User: The target is a redoxin domain-containing protein from Actinomycetota.

Target sequence: MLGSGDRAPSFSLDGVADPWSDGPAVLVFFKVTCPVCQLAAPKVQLLADGGARVVAVGEDPPEKLEKYAAKYGQRVPTVSEDPPYAVSEAFGLDAVPTVILVGTDGVIADAVAGWDRDGWNRVAAAAGTRPVSEAGDGLPAFRPG

Starting minibinder: SERLKNEFLALLDDPEEEWLWKIMSSEILDEYDEVKEERRKAGGDDSDATIDEVVDEALEEIKEAFGYSDEKIEKLYEIFRKLVLERL

Computed backbone of the complex, before any changes:
Amino acid sequence: MLGSGDRAPSFSLDGVADPWSDGPAVLVFFKVTCPVCQLAAPKVQLLADGGARVVAVGEDPPEKLEKYAAKYGQRVPTVSEDPPYAVSEAFGLDAVPTVILVGTDGVIADAVAGWDRDGWNRVAAAAGTRPVSEAGDGLPAFRPG
Amino acid sequence: SERLKNEFLALLDDPEEEWLWKIMSSEILDEYDEVKEERRKAGGDDSDATIDEVVDEALEEIKEAFGYSDEKIEKLYEIFRKLVLERL
Repeated sequence: MLGSGDRAPSFSLDGVADPWSDGPAVLVFFKVTCPVCQLAAPKVQLLADGGARVVAVGEDPPEKLEKYAAKYGQRVPTVSEDPPYAVSEAFGLDAVPTVILVGTDGVIADAVAGWDRDGWNRVAAAAGTRPVSEAGDGLPAFRPG
Repeated sequence: SERLKNEFLALLDDPEEEWLWKIMSSEILDEYDEVKEERRKAGGDDSDATIDEVVDEALEEIKEAFGYSDEKIEKLYEIFRKLVLERL
């Protein structure tokens, strides 16, 4: 997986091109059938509600993305990626969910694979938002995607 | 069902997995309802085949993510199959 210091690959999906071009962006890669993604979805929404520019990339068709948004409360700007998932492959993803903070210069500032309370809170802080998870809130500290 | 949740948690031997029970039980029941209705509209209705398909797909996701053994997956299958049957 690409990480801090790597250049984010350019992409264009559903009319959204390089979300970081107008300011730092938090990319969230997910798929609707992933239990860890489902667990973390409200925390993705908290990042966006806190003012982070969040763009989610779903490996699913739009109708399934809408069902997921309604059920799990993740209603951030979301783009759809079809097989063979070229954008996910370009970022070298090992798992979903994956959270990637990209600076305006197109350089990755942070990348977090799976649900990781400390990692997601670190991204939240770097994006200028409050922590999204505290110990005892019903989520585990870490789960691989 | 509280009994099935306790069987699930005992099988995983980790009380911190209650989040997984909550998510999987909700997903399996919702997906069962959706697939059953789609099959009914298409002129078929085989509840046993629908249960098997929905539960198998859900378990494949967590088998890959968490590396569960075939034996554990088989026991989880029976728990979630019972969950759907109890709803009926």

Reply: All structures and binding changes here are predictions, not measurements.

User: Binder D14 grazes target R143, I23 packs against target P35, Q38 and L39, and E61 bonds with target K31 and T33. Does D14A/I23W/E61R weaken or strengthen binding?

Reply: It weakens predicted binding greatly, leaving no reliable pose. Tryptophan may be too bulky, and arginine may repel K31, but their effects can't be separated.

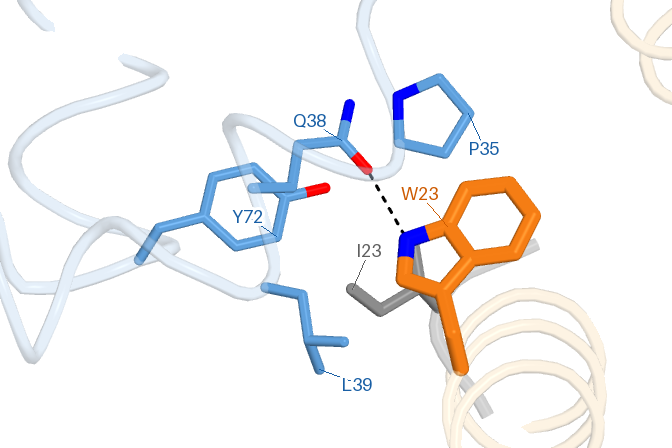
I23W beside target P35, Q38, L39 and Y72, with the old side chain gray, the new orange and the target blue. Throughout, dashed lines are the polar contacts of just the one model drawn; the description keeps to bonds found in a majority of the models.

User: Binder F66, in helix 3, rests on target V36 and P144. Is F66L good or bad?

Reply: Good, by prediction, and it becomes the working design. Leucine packs against target R143, binder E16 reaches target P140 and R143, and binder E64 pairs with target K31. The smaller side chain may let the binder settle closer.

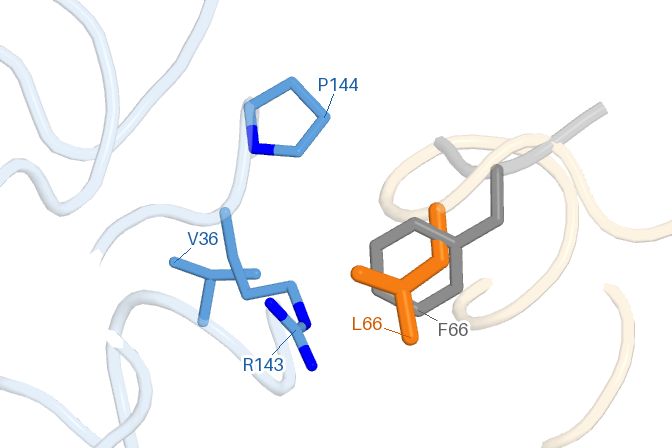
F66L with target V36, R143 and P144.

User: Binder I23 contacts target Q38 and L39, E31 brushes target K67, and A65 nestles against target P35 and G145. What happens with I23Q/E31M/A65V?

Reply: Predicted binding gets much weaker, with no dependable pose. Glutamine may be too polar for L39, or valine may crowd the backbone hydrogen bond to G145.

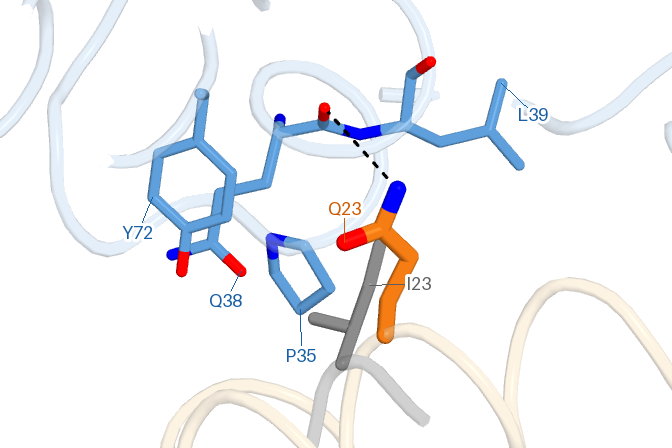
I23Q with target P35, Q38, L39 and Y72.

User: Binder L20 skims target P35, and D30 forms a salt bridge with target K71. Is L20G/D30E an upgrade or a downgrade?

Reply: A large predicted downgrade, and the docking becomes uncertain. Glycine could destabilize helix 2, though the longer acid might also contribute.

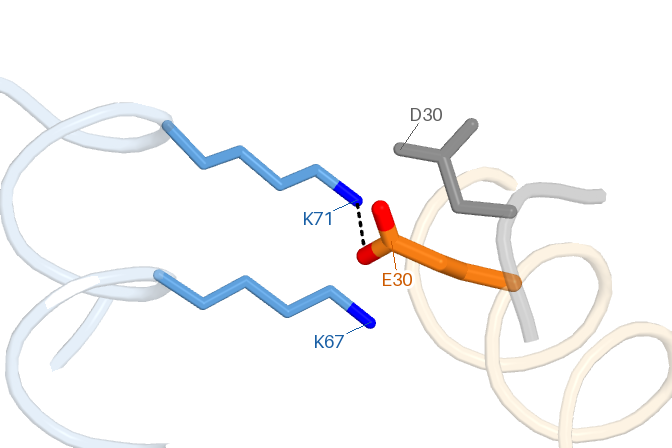
D30E with target K67 and K71.

User: Binder E61 pairs with target K31 and hydrogen-bonds to target T33. Does E61D help or hurt?

Reply: It hurts in the model. Aspartate still packs on T33 but loses both bonds, probably for lack of reach. Binder E64 also loses K31, and new contacts with target R143 don't compensate.

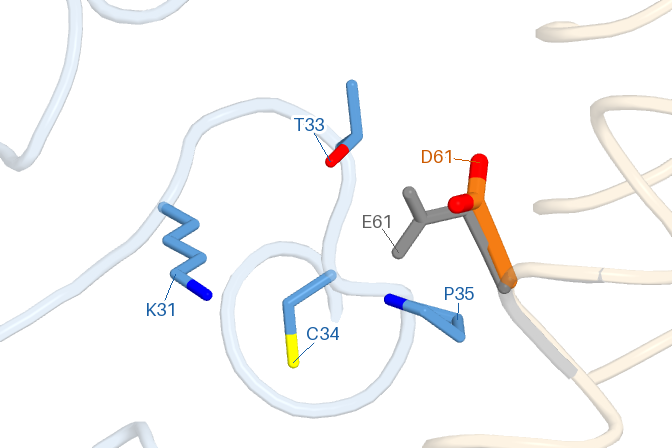
E61D with target K31, T33, C34 and P35.

User: Binder E27, in helix 2, packs on target Q38 and bonds with target K71 and Y72. Would E27F be a gain or a loss?

Reply: Neither; predicted binding is about level, so the working design stays. The ring packs on target T33, perhaps offsetting the lost bonds and the binder's lost packing on target P140 and L39.

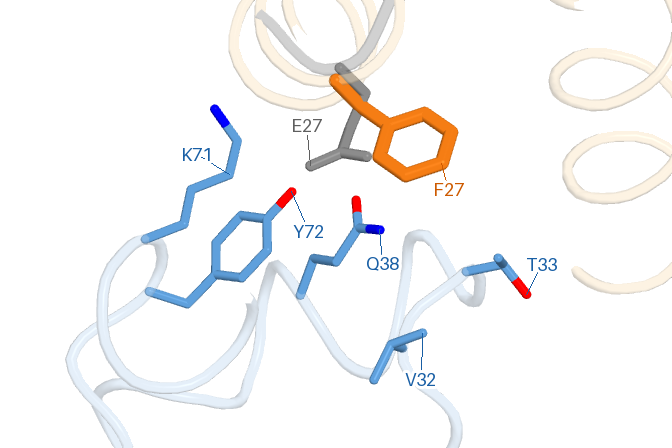
E27F with target V32, T33, Q38, K71 and Y72.

User: Binder loop residue E16 touches target P140 and R143, M24 has no steady contact, and E27 holds target Q38, K71 and Y72. Does E16G/M24Q/E27F weaken or strengthen binding?

Reply: It strengthens predicted binding and becomes the working design. G16 keeps the backbone hydrogen bond to R143, Q24 packs on target P35 and hydrogen-bonds to Q38, and F27 covers target T33 and Q38. E27F alone was neutral, so the gain presumably needs one or both of the other mutations.

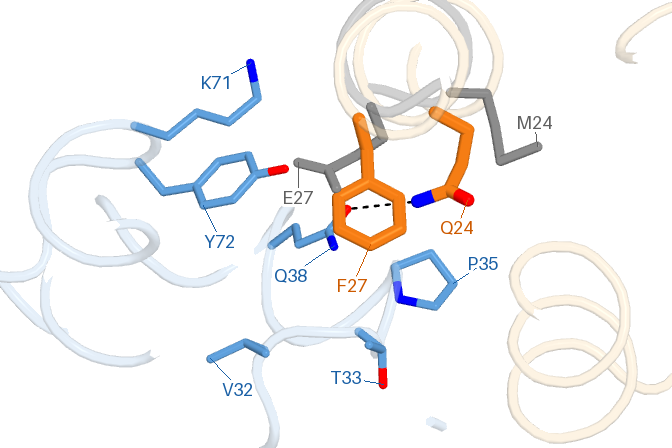
E27F and M24Q with target V32, T33, P35, Q38, K71 and Y72.

User: Binder L11 in helix 1 and S47 in helix 3 make no lasting target contact. Is L11I/S47T good or bad?

Reply: Good, in the prediction, and both mutations join the working design. Neither new residue engages the target, so contacts don't explain the gain.

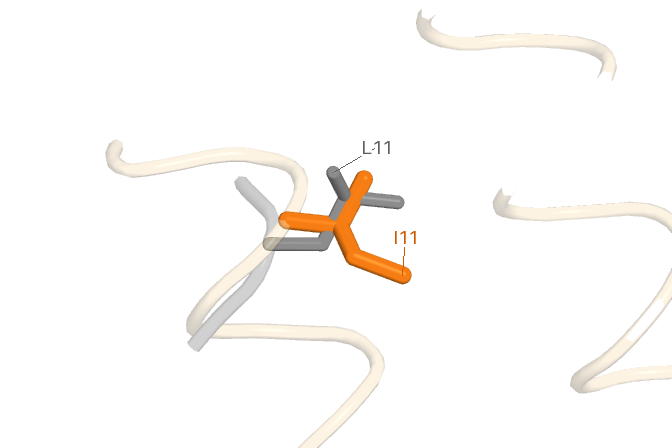
L11I, with no target residue near enough to show.

User: Binder Q24 engages target P35 and Q38, while Y77 and L85 in helix 4 lie off the interface. What happens with Q24K/Y77R/L85I?

Reply: Modelled binding drops sharply. K24 only grazes target T33, P35 and Q38, and the other two remain out of contact. The lost Q38 hydrogen bond may matter, as may a disturbed helix 4.

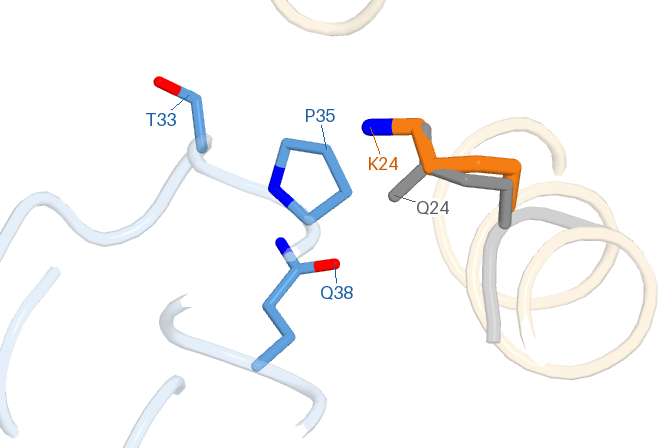
Q24K with target T33, P35 and Q38.

User: Binder K72 and I79, also in helix 4, have no steady target partners. Is K72I/I79V an upgrade or a downgrade?

Reply: A sideways move by prediction, and it isn't kept. Both positions stay off the interface, which may explain the tolerance.

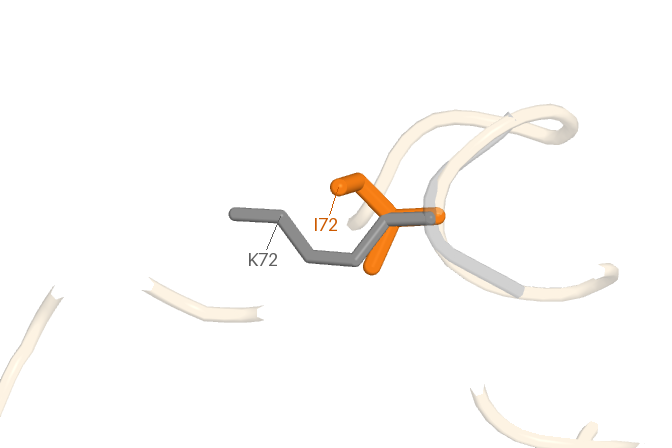
K72I, with no target residue within drawing range.

User: Binder E17 pairs with target R143, L66 packs against it, and I23 lies on target Q38 and L39. Does E17L/I23P/L66H help or hurt?

Reply: It hurts predicted binding badly, and no convincing pose emerges. Proline likely disrupts helix 2, while both R143 partners change too, so the cause isn't isolated.

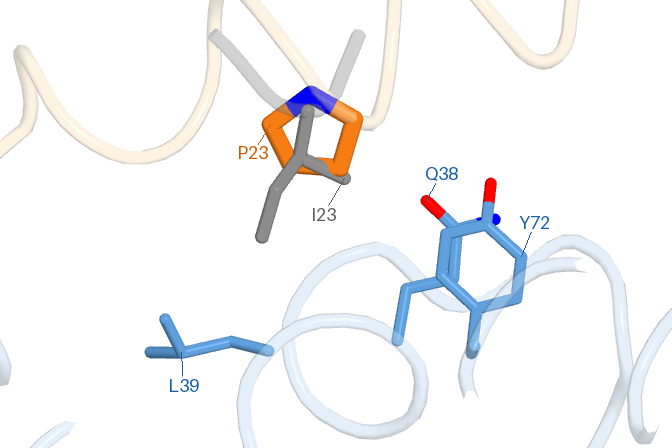
I23P with target Q38, L39 and Y72.

User: Binder E17 and E34 form salt bridges with target R143 and K67 respectively, and I62 brushes target P35. Would E17G/E34D/I62G be a gain or a loss?

Reply: A large predicted loss, without a trustworthy pose. One acid disappears, another shortens, and glycine may loosen helix 3. Any of these could contribute.

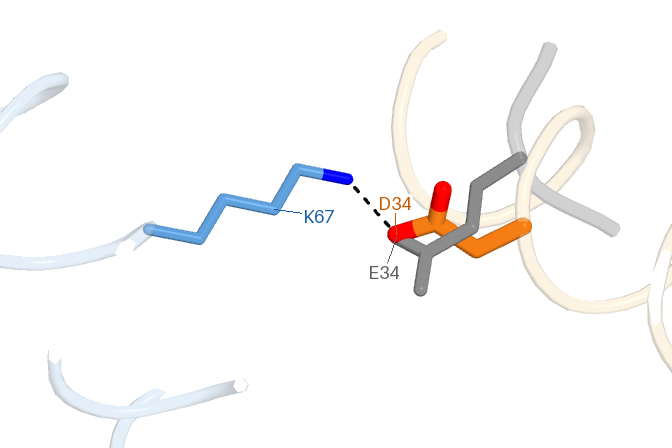
E34D with target K67.

User: Binder S26 hydrogen-bonds to target K71. Does S26T weaken or strengthen binding?

Reply: It weakens it in the model. Threonine hardly reaches K71, perhaps because its added methyl turns the hydroxyl away within the helix.

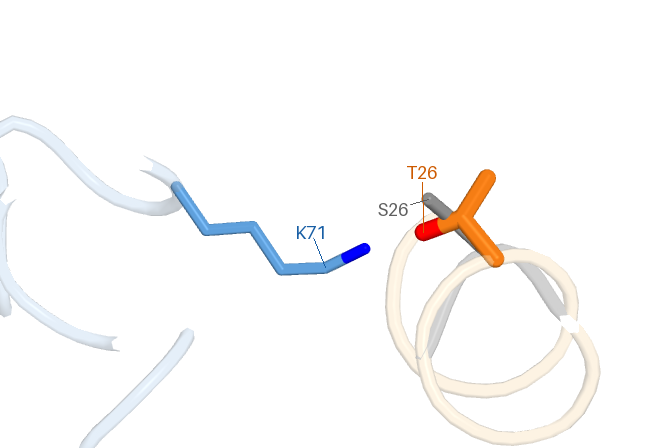
S26T with target K71.

User: Binder E17 pairs with target R143, and A65 packs on target P35 and G145, bonding backbone to backbone with the latter. Is E17D/A65E good or bad?

Reply: Very bad for predicted binding. D17 keeps its salt bridge. E65 packs on target C34 and G145 and bonds to target V36's backbone, but the G145 backbone bond goes, as does binder I23's contact with target L39. Crowding at 65 seems likelier to blame, though it isn't tested alone.

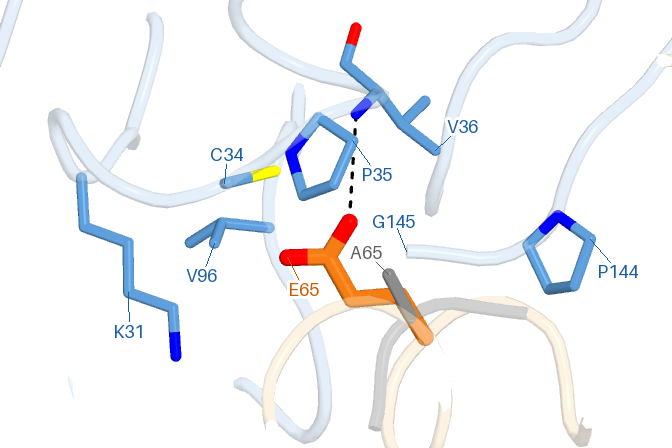
A65E with target K31, C34, P35, V36 and G145.

User: Binder L20 just brushes target P35, and E61 bonds with target K31 and T33. What happens with L20F/E61H?

Reply: Computed binding gets far weaker. F20 packs on P35, and H61 on target T33, C34 and P35. Yet both E61 bonds vanish, along with binder Q24's bond to target Q38 and binder A65's hold on target P35 and G145. The added packing apparently can't replace them.

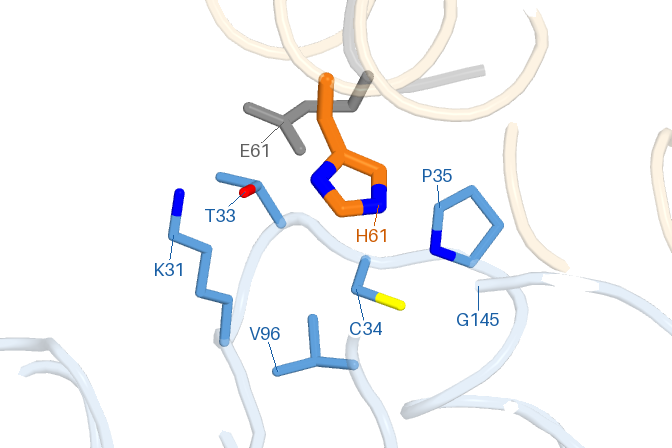
L20F's companion mutation E61H, with target K31, T33, C34, P35 and G145.

User: Binder D30 forms a salt bridge with target K71. Is D30N an upgrade or a downgrade?

Reply: A predicted downgrade. Asparagine is similar in size but neutral and scarcely contacts K71, suggesting that the charge matters.

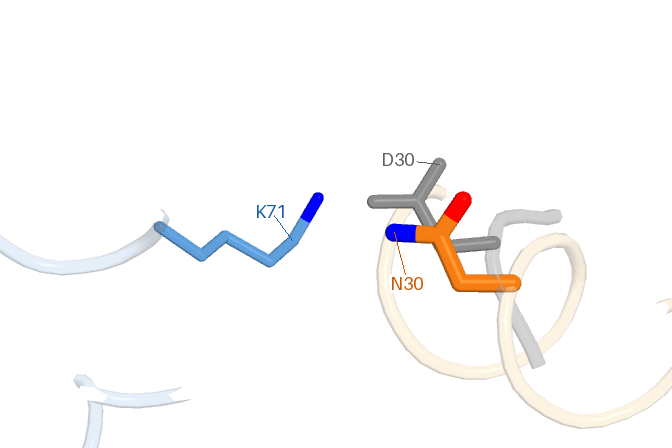
D30N with target K71.

User: Binder F27 packs on target T33 and Q38. Does F27I help or hurt?

Reply: It hurts greatly in the prediction. Isoleucine contacts target Y72 instead, and binder Q24 slips off target P35. Glutamate and phenylalanine both reach Q38, so the short, branched shape may fit poorly.

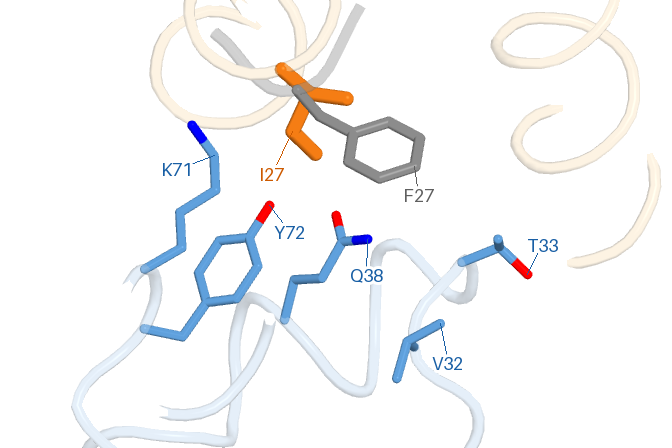
F27I with target T33, Q38, K71 and Y72.

User: Which design comes out best, and what does this target want?

Reply: The best is the working design, L11I/E16G/M24Q/E27F/S47T/F66L, predicted to bind far better than the start, with a confidently modelled interface.

Final sequence: SERLKNEFLAILDDPGEEWLWKIQSSFILDEYDEVKEERRKAGGDDTDATIDEVVDEALEEIKEALGYSDEKIEKLYEIFRKLVLERL

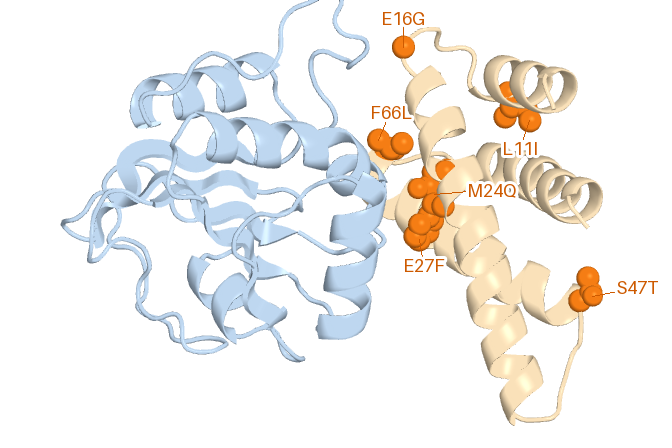
The final complex, with the target pale blue, the binder pale orange and the mutated side chains as orange spheres.

The predictions favor a nonpolar center over target P35 and L39, supplied by binder W19 and I23, although W19 is never varied. Beside it, binder Q24 hydrogen-bonds to target Q38, and F27 covers target T33 and Q38. Glutamate does about as well at 27 in an earlier design, while isoleucine fares far worse. In helix 3, the predictions favor a small A65 against target G145, and leucine over phenylalanine at 66.

Around that center, binder acids meet target positive charges: E17 with R143, D30 with K71, E34 with K67, and E61 and E64 with K31. Single mutations give the clearest support for glutamate's length at 61, a charge at 30 and serine at 26, which also bonds to K71.

The predictions argue against shortening E61, neutralizing D30 or putting branched side chains at 26 or 27. Less certainly, since these come only in combinations, they disfavor replacing I23, enlarging A65, and placing glycine or proline in the interface helices.